A minibinder for heat shock protein 15

A tryptophan stands out from one helix of heat shock protein 15, in a patch rich in lysine and arginine. That patch is the site for a 94-residue helical minibinder.

Target sequence: MIRTDKWLWAARFYKTRAQAKEAVDGGKVKVNGARTKPAKEIKINDLVEFKAGWDDRAVLVTALSDIRRGAAEAARLFEETAASLENRETARLKRASLGPMPKGERPTKRDRRQIHRLVSRPDS

Starting binder sequence: GPPTQEEIFAMMSDEELLAAAEKAGAELEELIKNGGDEKEFYRIQNEVDDLVEVVEERFGKEFKEKHKEAVADPNMSEVEVAQAQVKALKKMLQ

The predicted pose of the binder on its target:
Amino acid sequence: MIRTDKWLWAARFYKTRAQAKEAVDGGKVKVNGARTKPAKEIKINDLVEFKAGWDDRAVLVTALSDIRRGAAEAARLFEETAASLENRETARLKRASLGPMPKGERPTKRDRRQIHRLVSRPDS
Amino acid sequence: GPPTQEEIFAMMSDEELLAAAEKAGAELEELIKNGGDEKEFYRIQNEVDDLVEVVEERFGKEFKEKHKEAVADPNMSEVEVAQAQVKALKKMLQ
Repeated sequence: MIRTDKWLWAARFYKTRAQAKEAVDGGKVKVNGARTKPAKEIKINDLVEFKAGWDDRAVLVTALSDIRRGAAEAARLFEETAASLENRETARLKRASLGPMPKGERPTKRDRRQIHRLVSRPDS
Repeated sequence: GPPTQEEIFAMMSDEELLAAAEKAGAELEELIKNGGDEKEFYRIQNEVDDLVEVVEERFGKEFKEKHKEAVADPNMSEVEVAQAQVKALKKMLQ
């Protein structure tokens, strides 16, 4: 079965597995409303709540993986709850109202090409 | 079922783990030099993560602290993180 820390890393919520472990141990991650442990088994339909930057996020586990892949594949491991999406949008609008924030262009293709740029940049 | 990559690494001696870290490092350098497939990078990234987990379990706090420091810079790319992890693994296992 799959550990909570490894699933969080595979879902790309944390850059390293050590950071995922630290977040779980530090009480920044809850599963089904309770604090948990890095080694605890994660299951489909678990509700995972965690802090990410300025936002609290809540996702349902929709698939299990202990393999970290790209952002598109990682997005298939979870479904963010409607309440979480709404709260983040509200928070985003509040931040935008505090200062001039141009409505920036969305770098959708850039997101999917991120790994290509990282791997294709030569260490010259 | 068949053993996982992490389980296979957990059965290795320190010398075998060093060879695996050296091999992962060489594959990573070749990928960086020649510009590779993102799938190959993910394979290496997951292999390095399994090696890190095994070495953390075997060496405890001594490695955990060195690893955490090696990847502490939030501005590191994923490739830079993998490079730092390989360097830390090799240093611990030598």

All structures and effects below come from a structural model and remain predictions, unverified by experiment. Each round makes substitutions in the binder and compares the variant with the parent sequence, the best design up to that point.

Round 1. Would p.Phe41Leu/p.Asp49Pro be a step backward for this binder? Result: yes, predicted binding worsens greatly. Both positions lie in helix 3. Leu41 gains contact with target Val119, but Pro49, though still against target Trp9 and Arg17, loses the aspartate's salt bridge to Arg17. The binder shifts and its Gln45 leaves target Trp9. Proline lacks a backbone NH, so a distorted helix is a plausible cause.

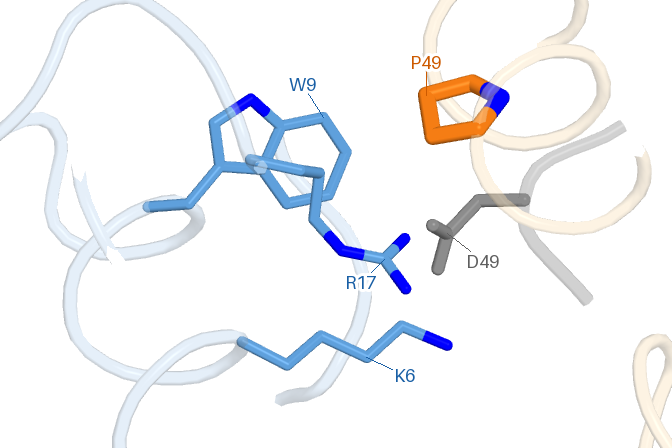
Close-up of p.Asp49Pro with target Lys6, Trp9 and Arg17, showing the old side chain in gray, the new in orange and target residues in blue. In every panel, a dashed line is a polar contact in that particular model; a bond that most other predictions lack is treated as absent in the text.

Round 2. Does the p.Leu31Phe/p.Glu53Arg variant bind less well than the parent sequence? Result: yes, far less well in the model, which cannot place it reliably. Leu31, in helix 2, has no steady target contact, whereas Glu53, in helix 3, forms salt bridges with target Arg17 and Lys21. An arginine facing those positive charges would probably be repelled.

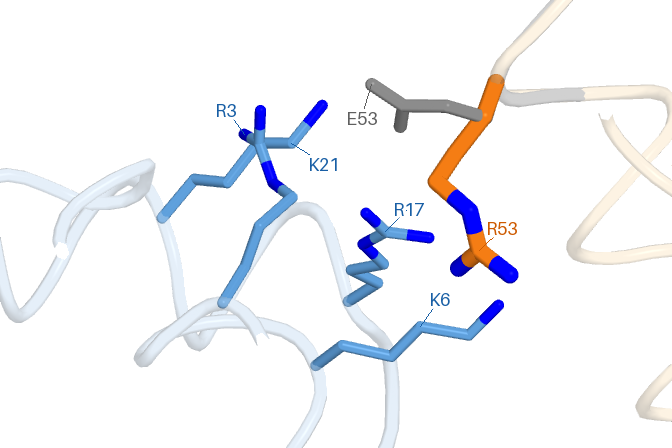
p.Glu53Arg, overlaid on the parent's pose, with target Arg3, Lys6, Arg17 and Lys21.

Round 3. If p.Glu53Pro/p.Glu56Asp were made, would the binder lose grip? Result: yes, its predicted grip loosens sharply, and its position becomes uncertain. Both helix 3 glutamates pair with target Lys21 in the parent. Proline removes a charge and may bend the helix, while aspartate keeps its charge but has less reach.

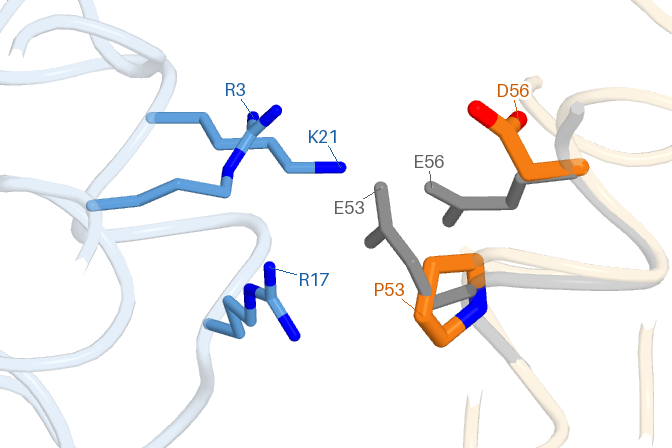
p.Glu53Pro/p.Glu56Asp, overlaid on the parent's pose, with target Arg3, Arg17 and Lys21.

Round 4. Does p.Gly36Ile/p.Asn46Glu reduce the binder's hold? Result: yes, the computed hold is much reduced, with no dependable pose. Gly36, in a loop, only grazes target Val119. Asn46, in helix 3, nestles against target Trp9, Ile67 and Arg68 and hydrogen-bonds to that arginine's backbone. A charged glutamate may suit this close fit poorly, though losing the flexible glycine could also matter.

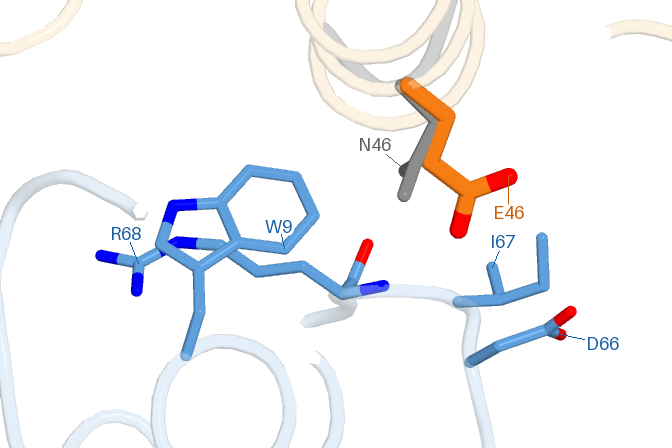
p.Asn46Glu, overlaid on the parent's pose, with target Trp9, Asp66, Ile67 and Arg68.

Round 5. What is the verdict on p.Asn46Glu/p.Ser77Leu? Result: unfavorable, with much weaker predicted binding. Loop position 77 has no lasting target contact as either residue. In a shifted pose, Glu46 merely brushes target Ile67, and the backbone hydrogen bond is gone. Asparagine can donate a hydrogen bond and charged glutamate cannot, which may be the important difference.

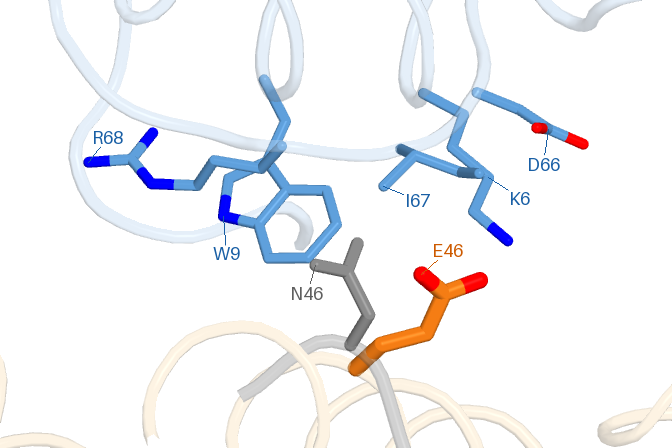
p.Asn46Glu with target Lys6, Trp9, Asp66, Ile67 and Arg68.

Round 6. Would p.Lys68Arg/p.Glu78Trp be a step backward? Result: yes, a large one in the model. In helix 4, the binder's new Arg68 keeps the salt bridge to target Glu22. In helix 5, Trp78 gives up salt bridges to target Arg12 and Arg68 to lie against target Tyr14, Lys15, Arg68 and Leu118, and the binder shifts. The added packing apparently fails to replace the charge pairing.

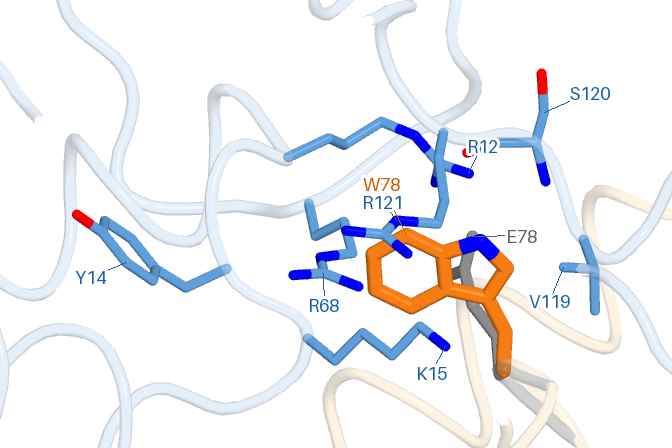
p.Glu78Trp, with the parent overlaid on the new pose, beside target Arg12, Tyr14, Lys15 and Arg68.

Round 7. Does p.Glu38Phe/p.Tyr42Trp bind less well than the parent? Result: yes, it is predicted to bind far less well. In the parent's helix 3, Glu38 skims target Ile115 and Tyr42 rests on target Arg69 and Gly70. The variant docks differently, with both new rings against target Phe13 and Phe78, and Trp42 hydrogen-bonded to the backbone of target Ala11 and Arg12. The aromatics seem to favor another surface at the expense of the original fit.

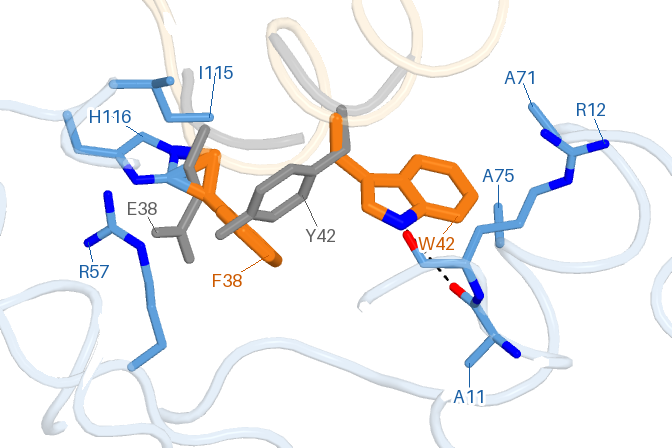
p.Glu38Phe/p.Tyr42Trp, with the parent overlaid on the new pose, beside target Ala11, Arg12, Arg57 and Ile115.

Round 8. Would a p.Tyr42Pro/p.Gln83Arg variant lose grip? Result: yes, its modelled grip loosens greatly, and no trustworthy placement emerges. Gln83, in helix 5, has no regular target partner. Pro42 removes the ring covering target Arg69 and Gly70 and may also disturb helix 3.

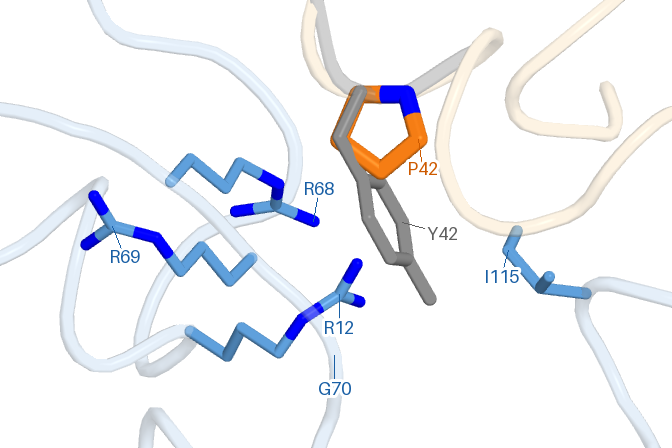
p.Tyr42Pro, overlaid on the parent's pose, with target Arg12, Arg68, Arg69 and Gly70.

Round 9. Does p.Tyr42Leu/p.Asp49Gln reduce the hold on the target? Result: yes, the predicted hold drops steeply, leaving the docking unresolved. Leucine suits a helix but lacks tyrosine's flat face for target Arg69 and Gly70. Glutamine removes the negative charge beside target Arg17. Either loss could be responsible.

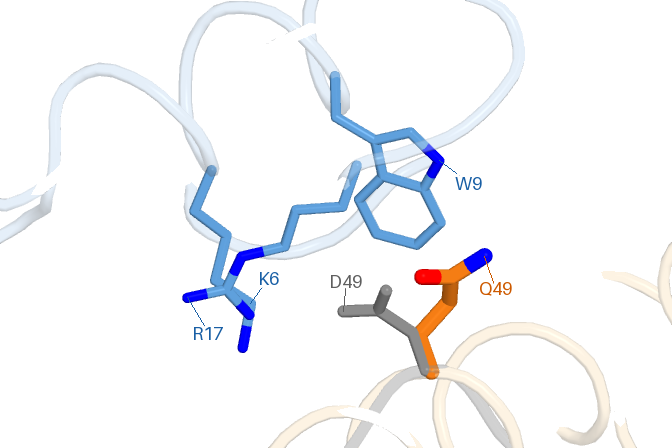
p.Asp49Gln, overlaid on the parent's pose, with target Lys6, Trp9 and Arg17.

Round 10. What is the verdict on p.Gln45Tyr/p.Asn46Trp? Result: strongly unfavorable for predicted binding, with no convincing pose. These helix 3 neighbors both touch target Trp9 in the parent. Large rings might stack with a tryptophan, but here they more likely crowd a space that modest side chains already fill.

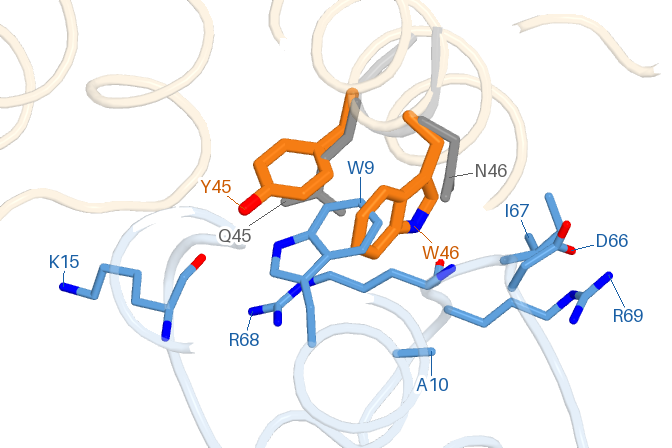
p.Gln45Tyr/p.Asn46Trp, overlaid on the parent's pose, with target Trp9, Lys15, Ile67 and Arg68.

Round 11. Would p.Tyr42Met/p.Val79Tyr set the binder back? Result: yes, computed binding worsens greatly. Met42 still lies against target Arg69 and Gly70. In helix 5, Tyr79 loses valine's glancing contact with target Leu118, and binder Gln45 leaves target Trp9 as the pose shifts. These contacts do not fully explain so large a decline, although a flexible methionine may fit less snugly than a ring.

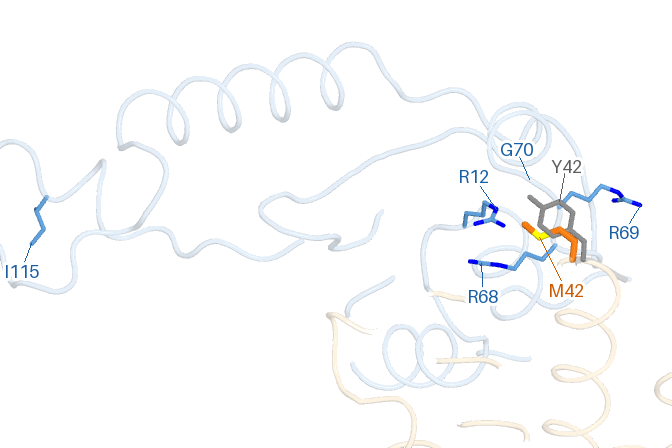
p.Tyr42Met with target Arg12, Arg68, Arg69, Gly70 and Ile115.

Round 12. Does p.Glu38Ala/p.Tyr42Gln bind less well than the parent? Result: yes, far less well by prediction, and the model cannot settle on an arrangement. Glu38 makes only marginal contact with target Ile115, so suspicion falls on position 42. Polar, flexible glutamine offers no broad surface to target Arg69 and Gly70.

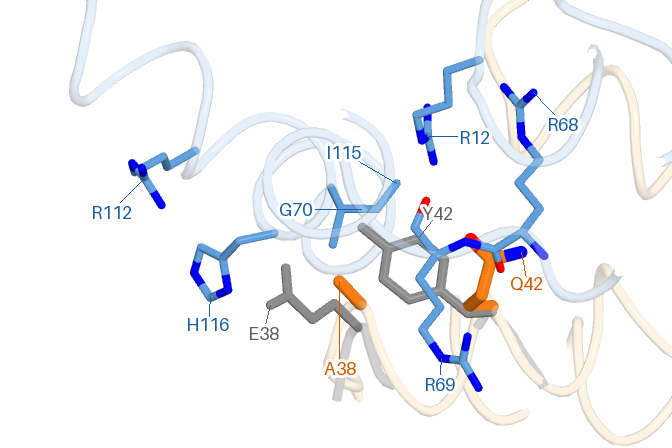
p.Glu38Ala/p.Tyr42Gln, overlaid on the parent's pose, with target Arg69, Gly70, Arg112 and Ile115.

Round 13. If p.Glu78Arg/p.Val79Ala were made, would the grip loosen? Result: yes, the expected grip is far looser, and the pose is in doubt. Ala79 trims a side chain that hardly reaches target Leu118. Arg78 reverses the charge facing target Arg12 and Arg68, probably turning attraction into repulsion.

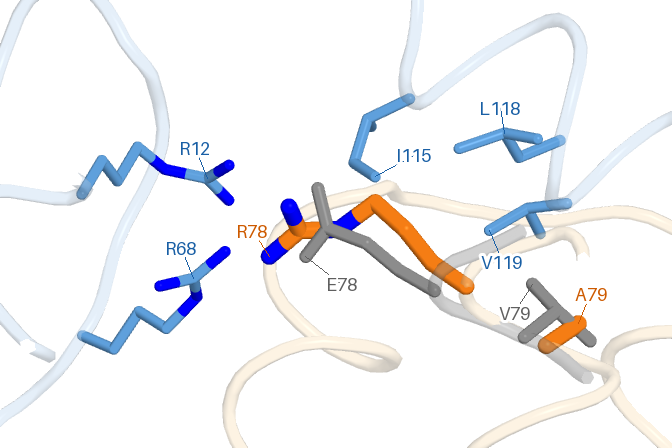
p.Glu78Arg/p.Val79Ala, overlaid on the parent's pose, with target Arg12, Arg68, Leu118 and Val119.

Round 14. Does p.Glu65Lys/p.Lys68Arg reduce the hold? Result: no, the predicted hold becomes firmer, and this variant becomes the parent sequence. Both positions are in helix 4. Position 65 has no steady target contact before or after, and in the shifted pose binder Arg68 does not maintain the lysine's salt bridge to target Glu22. The contacts do not explain the gain. Since p.Lys68Arg also appears in round 6, it evidently guarantees no improvement.

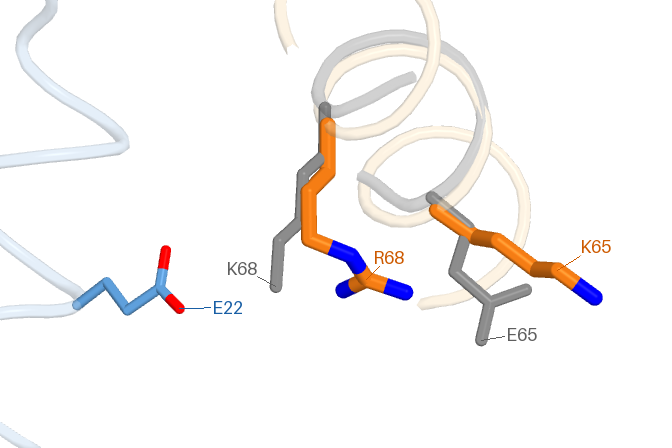
p.Glu65Lys/p.Lys68Arg with target Glu22.

Round 15. What is the verdict on p.Asn46His/p.Glu53Gln? Result: neutral, with predicted binding about unchanged, so the parent stays. His46 preserves the contacts with target Trp9, Ile67 and Arg68, including the backbone hydrogen bond, plausibly because histidine is also a compact donor. Gln53 stays against target Arg17 and hydrogen-bonds to target Lys21 in place of the salt bridges. As the pose shifts, binder Tyr42 gains a hydrogen bond to the target Gly70 backbone and binder Asp50 loses its salt bridge to target Lys6, changes that may offset each other.

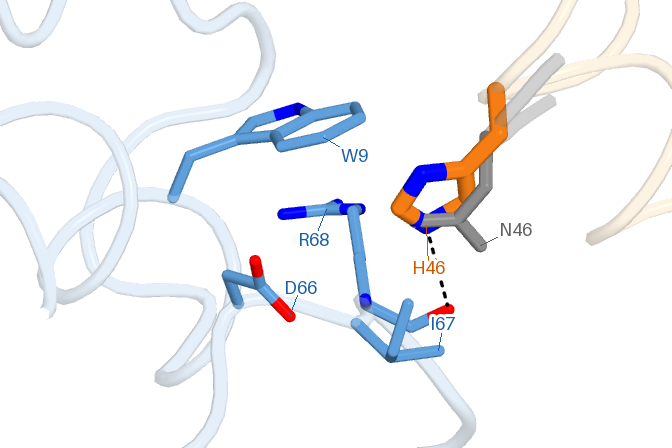
p.Asn46His with target Trp9, Asp66, Ile67 and Arg68.

Round 16. Would p.Lys33Glu/p.Asn46Glu be a step backward? Result: yes, predicted binding falls a long way. Position 33, in helix 2, stays clear of the interface. Glu46 loses the backbone hydrogen bond and only skims target Trp9 and Ile67, while new salt bridges from binder Glu6 and Asp50 to target Arg17 do not make up the loss. Glu46 now accompanies a steep decline with three different partners, making it the likely cause.

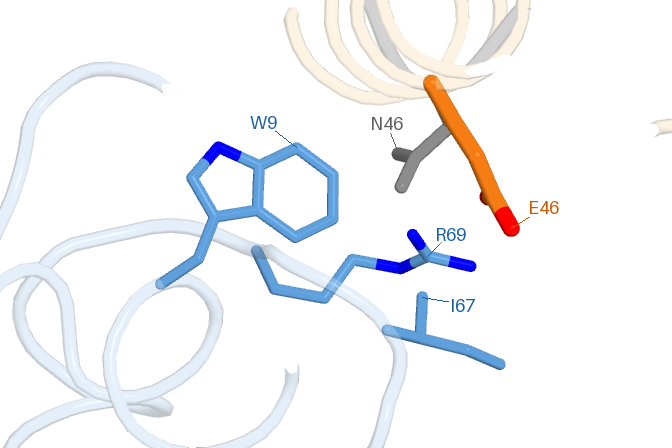
p.Asn46Glu, with the parent overlaid on the new pose, beside target Trp9, Ile67 and Arg69.

Round 17. Does p.Glu56Ala/p.Glu78Ser bind less well than the parent? Result: yes, less well in the model. Ala56 loses the salt bridge to target Lys21, and Ser78 loses those to target Arg12 and Arg68. The binder shifts, its Asn46 easing off target Ile67 and Arg68 and its Pro74 losing a backbone hydrogen bond to target Lys15. The two acids may help hold the binder in register.

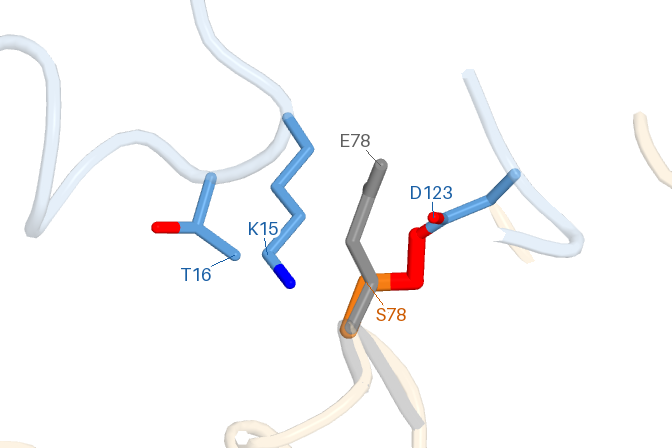
p.Glu78Ser, with the parent overlaid on the new pose, beside target Lys15, Thr16 and Asp123.

Round 18. Would a p.Lys39Glu/p.Asp49Glu variant lose grip? Result: no, its predicted grip tightens, and it becomes the parent sequence. In helix 3, position 39 goes from no steady contact to a salt bridge with target Arg69, despite the like charge of target Glu73 nearby. The longer Glu49 lies against target Trp9 and Thr16 and trades the salt bridge with target Arg17 for a hydrogen bond to its backbone. In the shifted pose, binder Glu6 pairs with that arginine instead. Both substitutions plausibly help, but neither is tested alone.

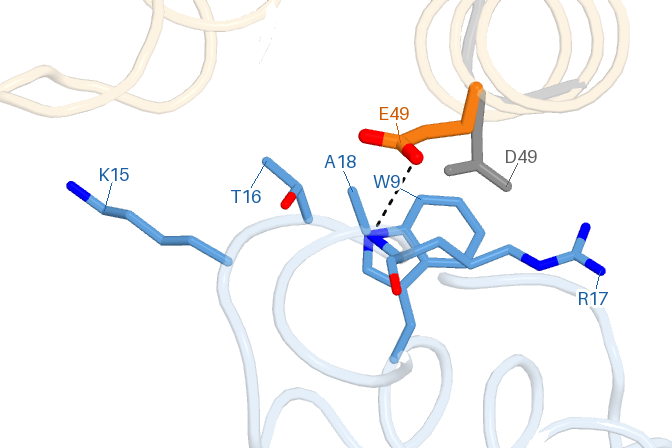
p.Asp49Glu, with the parent overlaid on the new pose, beside target Trp9, Lys15, Thr16, Arg17 and Ala18.

Round 19. Does p.His67Tyr/p.Asn75Phe reduce the hold? Result: no, the computed hold is about the same, and the parent stays. In helix 4, Tyr67 settles against target Ala18, which histidine only brushes. Loop residue Phe75 touches target Lys15 as lightly as asparagine does and grazes target Arg110. The pose shifts, but the extra aromatic surface seems to add little.

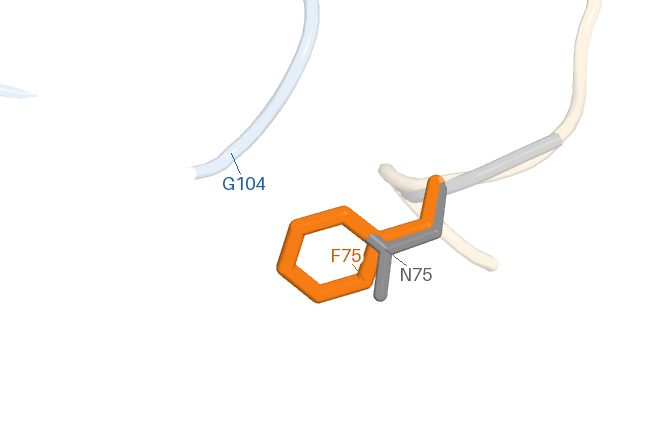
p.Asn75Phe, with the parent overlaid on the new pose, beside target Gly104.

The best design is the round 18 variant, carrying p.Lys39Glu/p.Asp49Glu/p.Glu65Lys/p.Lys68Arg. It is predicted to bind far better than the starting design, and its interface is modelled with confidence. In this model, binder Arg68 does pair with target Glu22.

Final binder sequence: GPPTQEEIFAMMSDEELLAAAEKAGAELEELIKNGGDEEEFYRIQNEVEDLVEVVEERFGKEFKKKHREAVADPNMSEVEVAQAQVKALKKMLQ

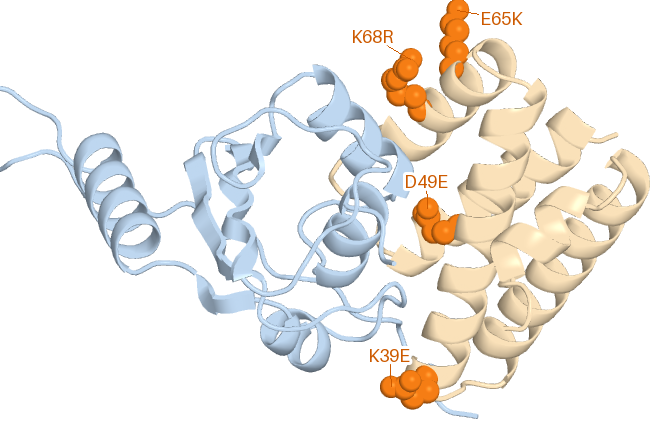
The whole final complex, with the target in pale blue, the binder in pale orange and side chains that differ from the start as orange spheres.

The predictions favor a close fit of binder helix 3 around target Trp9, made by Gln45, Asn46 and Glu49. Position 46 appears to need a compact hydrogen-bond donor for the target Arg68 backbone, either asparagine or histidine. At 49, glutamate features in the best design, while variants with proline or glutamine fare badly. At 42, tyrosine is favored over target Arg69 and Gly70, as every variant replacing it does far worse, though always with a second substitution present.

Around this core, the predictions favor acids facing the target's positive charges. Binder Glu6 and Asp50 meet target Lys6, binder Glu39 meets target Arg69, binder Glu53 and Glu56 meet target Lys21, and binder Glu78 meets target Arg12 and Arg68. Position 53 seems also to accept glutamine. The binder's Pro74 and Met76 add backbone hydrogen bonds to target Lys15, and its Phe41 and Val79 cover target Val119.

The model's results argue against proline in helix 3, arginine at 53 or 78, glutamate at 46, and bulky rings that crowd target Trp9 or replace the acid at 78.